An arginine on a strand of the target, with a glutamate and a row of valines nearby, gave this site its mix of charged and nonpolar surface. The target was a PrcB C-terminal domain-containing protein from Natronocella acetinitrilica, possibly just one domain of it.

Target sequence: MTNSKVPVEVLQSSAHCETTEAGYALRLAVDQAGFNDLARVARTGGSTTVLTEGQDVGVLVAMGERPTGGYALELAADEAVVEGAVATLVVTVMEPGPHDMVTMALTTPCLLLRVLGDNFDTVRAVDAAGNELARRSVPRHGGN

Starting design, a 64-residue minibinder: NLSAFEREVRALIAVKLADYRQEGGDPEDIAYIQQLIRDGVSPVVIFLALLPIIEEHERRRAQQ

A model of the two together, with the target as the first chain:
Amino acid sequence: MTNSKVPVEVLQSSAHCETTEAGYALRLAVDQAGFNDLARVARTGGSTTVLTEGQDVGVLVAMGERPTGGYALELAADEAVVEGAVATLVVTVMEPGPHDMVTMALTTPCLLLRVLGDNFDTVRAVDAAGNELARRSVPRHGGN
Amino acid sequence: NLSAFEREVRALIAVKLADYRQEGGDPEDIAYIQQLIRDGVSPVVIFLALLPIIEEHERRRAQQ
């Protein structure tokens, strides 16, 4: 059993991301331009984070469209477990309870993360109960 | 501290269970662990229940 861990930093959590997916999805970025696009989608109000190319991966976890407020994603652990070149992010899925007062408007929640490491070629998100939500290959196709 | 430790154990349980499922783990074992999570059982106790499940699974795969 050979596991390693890489640090994960939460940069933004938003209920109104500019995502179009109906359900869970991942978007990844490995350069500053791609990361700035993720930051715009996550409604950060401008880029303040400098991505270290070759060491950092920007990750946007999209929940998809939801019928009300009260939905969100939270990072469950400050590290991703890396095994077999797969980095696993554990997120807590927040949903409104049957008696919660929520806004009656469509939302598109997402979580913007920075993952510090380069020893993986795939990122996956799982929930706290071990269900895989999404996975995606890291786009390490850079030109000279 | 203890709160950070319990959070880390909970995350590791989720990772190991996801791997077990992807590797063709027994659905009854998966459902059992998920029920312990829903019941709010201590993360350490859940991990201790999960370990022998994973170890037997790995042993079976190594013998194929």

All structures here were computed, and every effect on binding came from a calculated assessment of the interface, not from an experiment.

The binder's first helix lay across the target's strands. Binder A11, A14, V15 and A18 covered a patch formed by target V81, T88, V90, V126, A128 and G130. Further along, binder D19 and Q22 met that arginine, target R124, and from the second helix binder Q34 reached target A129 and N131. Each mutant was made from and compared with the best design so far, called the template.

## Mutant 1: A18G

Binder A18, in the first helix, rested against target V126 and G130. Removing its methyl group with A18G was expected to hurt binding severely, and the starting design remained the template. No reliable pose emerged. Glycine probably left a gap at a close fit, and its flexibility may also have weakened the helix.

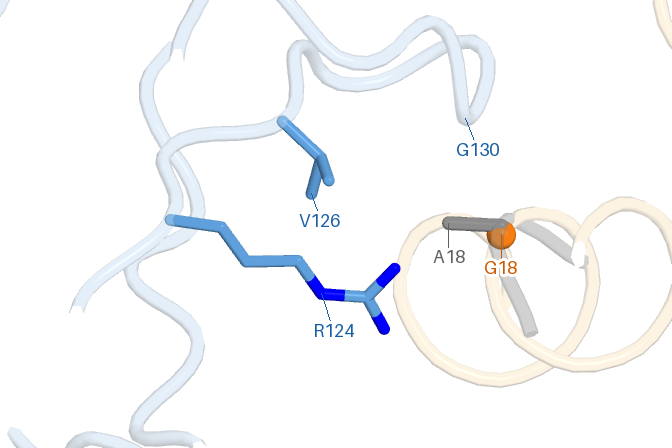
A18G beside target R124, V126 and G130, with the old side chain in gray, the new one in orange and the target's residues in blue. In every panel, a dashed line is a polar contact in that particular model; the discussion ignores those that don't recur across predictions.

## Mutant 2: R7W, K16M, A18Q, Q22Y

These edits all fell in the first helix. Binder R7 had grazed target A76, K16 had leaned on target M1, A18 had sat against target V126 and G130, and Q22 had hydrogen-bonded to target R124 and R135. Together the edits were expected to hurt badly, and they were dropped. The mutant could not be placed with confidence. Glutamine may have been too long for the space at position 18, but no single edit could be blamed.

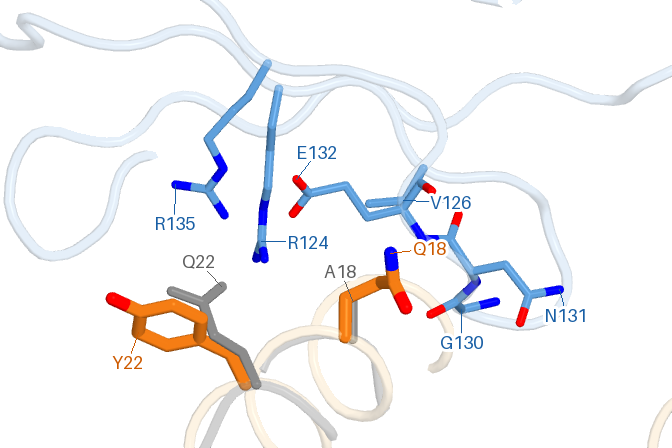
A18Q and Q22Y, with the mutant laid onto the earlier design's pose, near target R124, V126, G130, N131, E132 and R135.

## Mutant 3: A11V

A11V enlarged a binder residue that lay on target V90. This edit was expected to help, and the mutant became the template. The valine kept the same partner, while binder K16 lost its contact with target M1. A larger nonpolar side chain plausibly covered target V90 more fully, though the contacts showed no new partner to explain the gain.

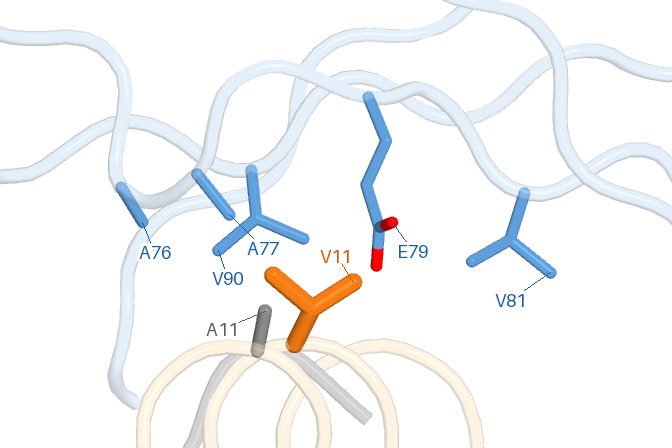
A11V with target A76, A77, E79, V81 and V90.

## Mutant 4: Q22E

In the template, binder Q22 formed a hydrogen bond with target R135. Q22E, which added a negative charge with little change of shape, was expected to help and was carried forward. The glutamate made salt bridges to target R124 and R135. It also came near the like charge of target E132, but attraction to the arginines apparently outweighed that repulsion.

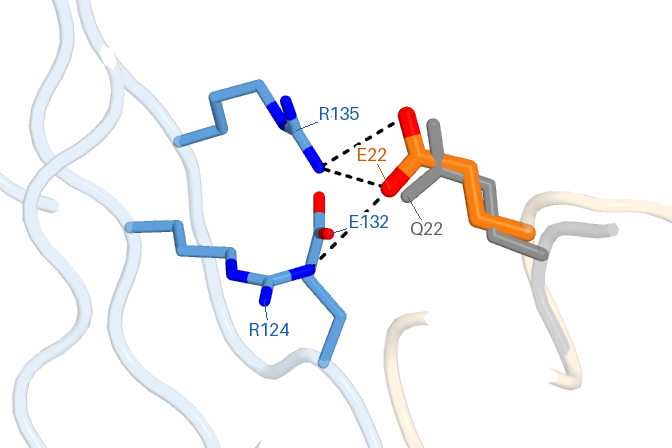
Q22E among target R124, E132 and R135.

## Mutant 5: R7Q

Binder R7, early in the first helix, only brushed target A76. Predicted binding was essentially unchanged by R7Q, so the template kept its arginine. The glutamine found no lasting partner. In this template, the old contact was probably too light to be missed.

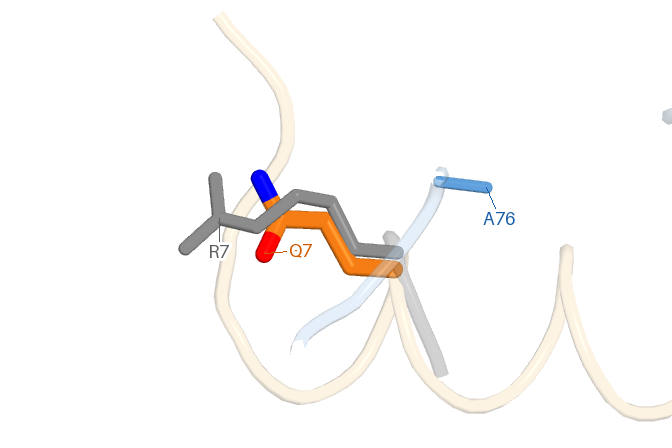
R7Q near target A76.

## Mutant 6: V11F, V15W, D19R, Q34N

Binder V11 had rested on target V90, and V15 on target V81 and T88. Binder D19 had formed a salt bridge with target R124 while lying close to target E83, and Q34 had hydrogen-bonded to target N131 and the backbone of A129. The combination was expected to hurt greatly and was not kept.

The modelling gave no dependable pose. Tryptophan might have crowded the strands, arginine might have been repelled by target R124, and the shorter asparagine might have fallen short of the loop. This mutant could not separate those possibilities.

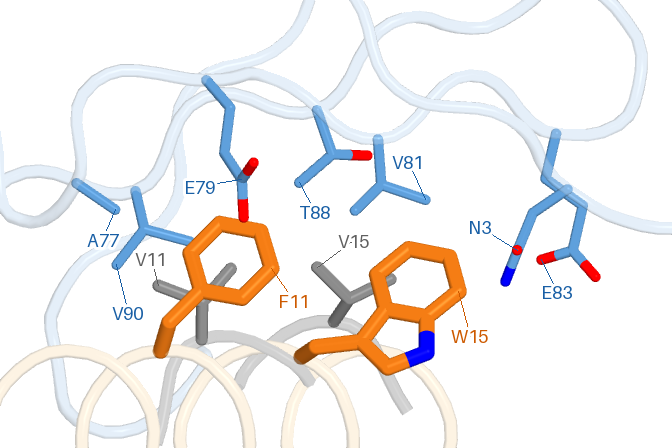
V11F and V15W with target N3, A77, E79, V81, E83, T88 and V90.

## Mutant 7: V11H

V11H put a polar ring where the binder's valine had covered target V90. It was expected to hurt by a wide margin, and the valine stayed. The histidine reached target A77 and E79 as well as V90, so touching more of the target was not enough. A likely cost was burying the ring's nitrogens against nonpolar surface without a hydrogen bond to compensate.

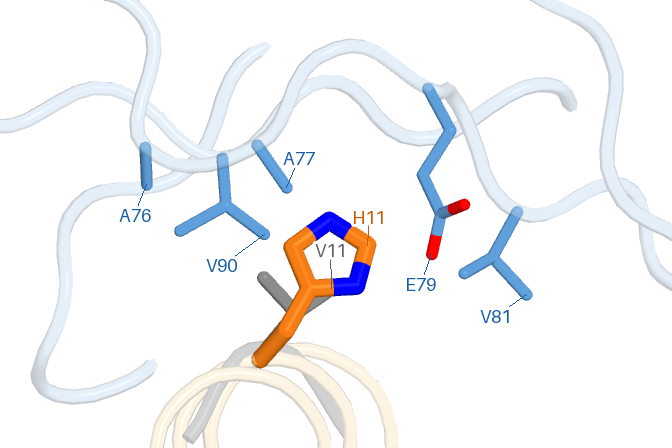
V11H beside target A76, A77, E79, V81 and V90.

## Mutant 8: E23D

Binder E23, in the first helix, had no persistent contact with the target. Shortening it with E23D was expected to make little difference, and the template stood. The aspartate had no steady partner either. With the charge preserved and the side chain off the interface, there was presumably little to alter.

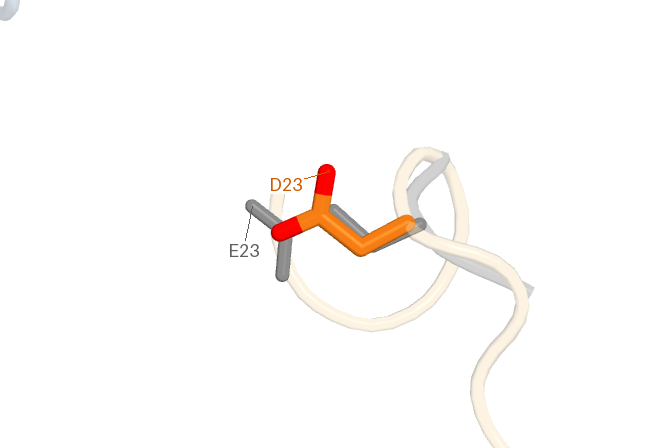
E23D, with no target residue near enough to be drawn.

## Mutant 9: V11F

Here V11F alone replaced the binder valine lying on target V90. The edit was expected neither to help nor to hurt appreciably, so valine remained in the template. The phenylalanine spread over target A77, E79, A80, V81 and V90, and the contacts did not explain why that wider coverage brought no gain. There was evidently room for a ring, which suggested that histidine had suffered from its polarity more than its size.

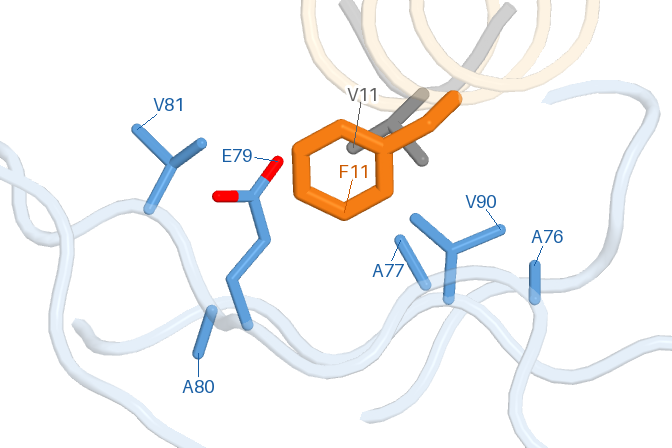
V11F against target A76, A77, E79, A80, V81 and V90.

## Mutant 10: L17F

Binder L17 lay lightly against the target loop at A129 and G130. A large loss of binding was expected from L17F, and it was discarded. The phenylalanine pressed on target A129, and binder R21 gained a hydrogen bond to that residue's backbone and a contact with target G130. Meanwhile, binder Q34 lost its hydrogen bonds to target A129 and N131. The rigid ring may have rearranged this edge of the interface at the expense of the second helix's hold.

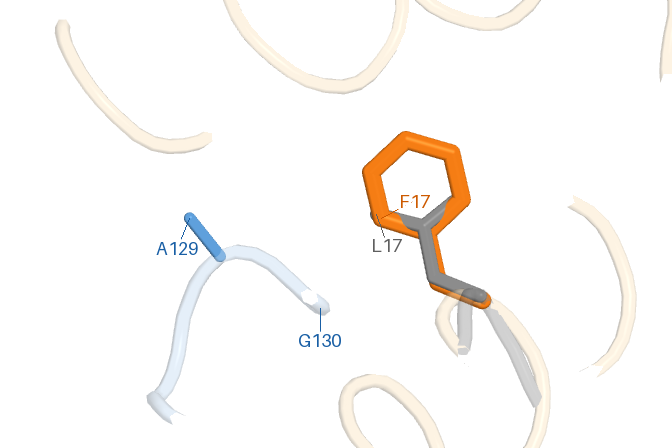
L17F next to target A129 and G130.

## Mutant 11: D19T

Binder D19 had mixed surroundings, with a salt bridge to target R124 but a like charge close by in target E83. D19T was expected to help, and it entered the template. The threonine hydrogen-bonded to both residues. Binder V15 also gained a contact with target E83 and a hydrogen bond from its own backbone to target R124. A neutral hydroxyl probably suited a spot between opposite charges, relieving the repulsion while binder E22 still supplied an acid for the arginine.

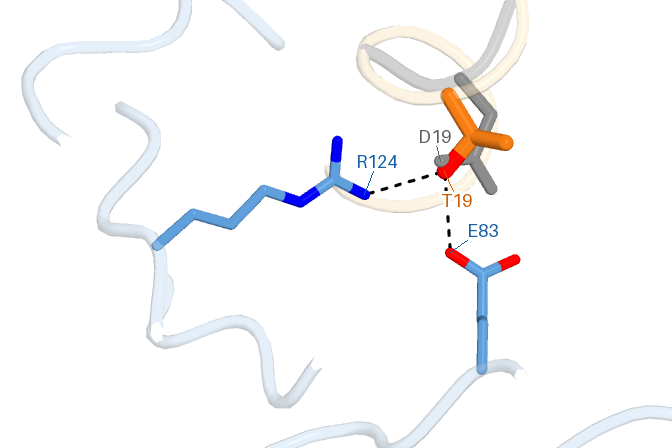
D19T with target E83 and R124.

## Mutant 12: A14R

A14R placed a long, charged side chain where the binder's alanine had nestled against target V90 and A128. This was expected to hurt heavily, and the alanine was retained. The arginine kept those partners, reached target G130 and hydrogen-bonded to the backbone of target A128. However, binder V11 lost a contact with target A76, and binder A18 lost target G130. The extra bulk likely shifted the helix out of its close fit.

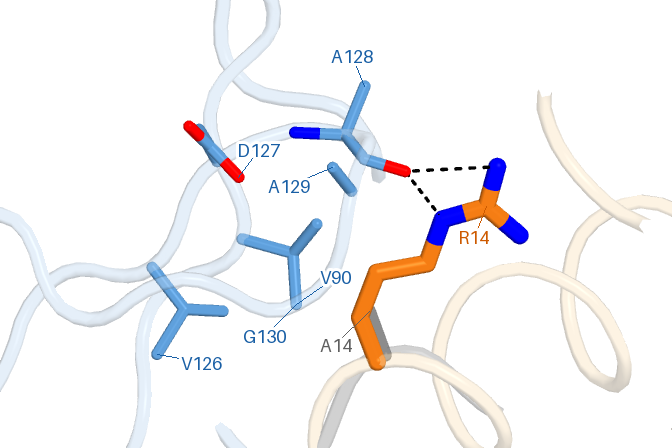
A14R among target V90, V126, D127, A128, A129 and G130.

## Mutant 13: N1S, V11F, R21K, E23D

Binder N1, at the start of the chain, and E23 had no steady partners. Binder V11 touched target A76 and V90, and R21 hydrogen-bonded to target N131. As a set, the edits were expected to help, and all passed into the new template.

The phenylalanine again covered target A77, E79, A80, V81 and V90. The lysine preserved the bond to target N131, the aspartate grazed target M1, and the serine stayed free. Binder V15 gave up its contacts with target E83 and R124, and binder K16 lost a salt bridge to target E83. V11F and E23D had each been neutral on an earlier template, and the other edits were never tried alone, so the gain could not be assigned to any one of them.

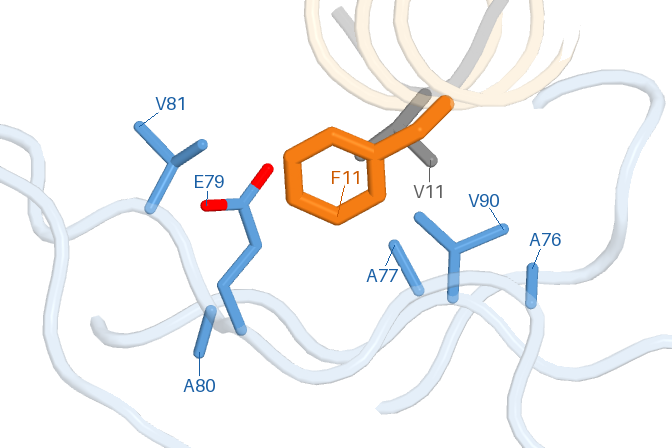
V11F with target A76, A77, E79, A80, V81 and V90.

## Mutant 14: R7I

In this template, binder R7 made a hydrogen bond to the backbone of target A76. R7I was expected to hurt, and the arginine stayed. The isoleucine merely skimmed target A76, and its side chain could not donate a hydrogen bond. Losing that bond was a plausible cause, consistent with R7Q having been harmless when the arginine only brushed the target.

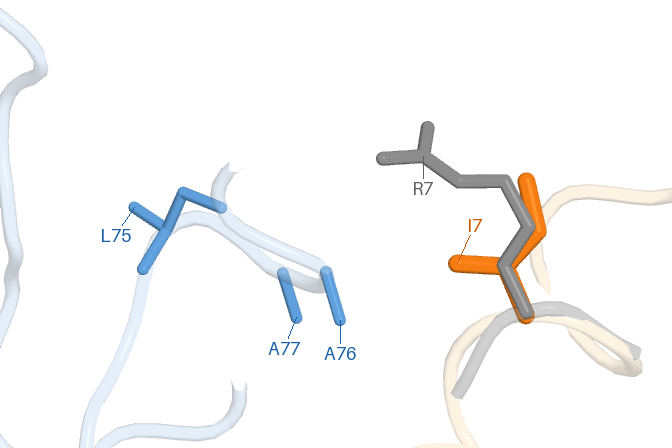
R7I near target L75, A76 and A77.

## Mutant 15: K21A

K21A trimmed the binder lysine that hydrogen-bonded to target N131. No clear change in binding was expected, and the template was left as it was. The alanine had no regular contact with the target. The lost bond was probably worth little, perhaps because water could replace it and binder Q34 offered target N131 another partner.

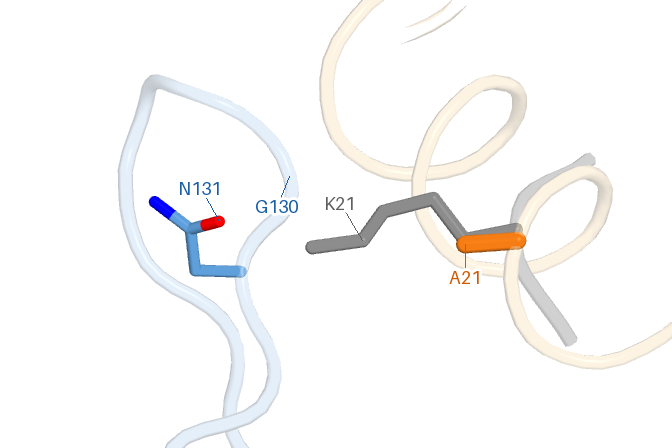
K21A beside target G130 and N131.

## Mutant 16: D23L

Binder D23 was in marginal contact with target M1. With D23L, expected binding stayed about level, and the edit was not adopted. The leucine made no sustained contact. Glutamate, aspartate and leucine had all served similarly here, suggesting a position outside the working interface.

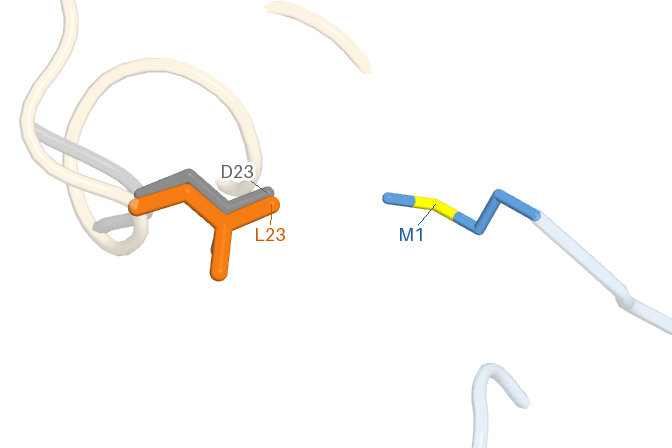
D23L near target M1.

## What the predictions favored

The best design overall was mutant 13, which differed from the start by N1S, V11F, D19T, R21K, Q22E and E23D. Its interface was modelled with confidence, and it was predicted to bind far better than the starting design.

Final sequence: SLSAFEREVRFLIAVKLATYKEDGGDPEDIAYIQQLIRDGVSPVVIFLALLPIIEEHERRRAQQ

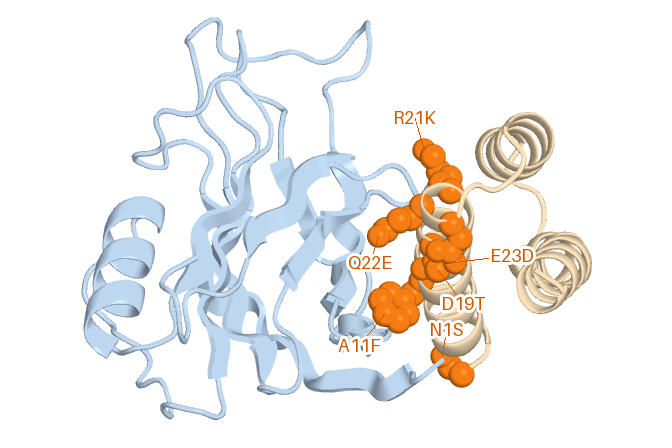
The whole final complex, with the target in pale blue, the binder in pale orange and the side chains that differ from the start as orange spheres.

The predictions favored a helix lying close against the target's valine patch. Binder position 11 did best with valine or phenylalanine over target V90, and poorly with polar histidine. Alanine suited binder positions 14 and 18, where arginine and glycine, respectively, were costly. Binder V15 covered target V81 and T88 throughout the successive templates, though it was never edited alone.

At the charged end, the predictions favored neutral threonine at binder position 19, between target E83 and R124, and glutamate at 22, facing target R124 and R135. At the edges, they supported keeping binder R7 where it could bond to the backbone of target A76. They also preferred leucine to phenylalanine at binder position 17, probably to preserve the bonds from binder Q34 to the target loop. Binder positions 21 and 23 tolerated change. The main things to avoid were a polar ring on the nonpolar patch, a gap under the helix, and bulk that gained local contacts while displacing its neighbours.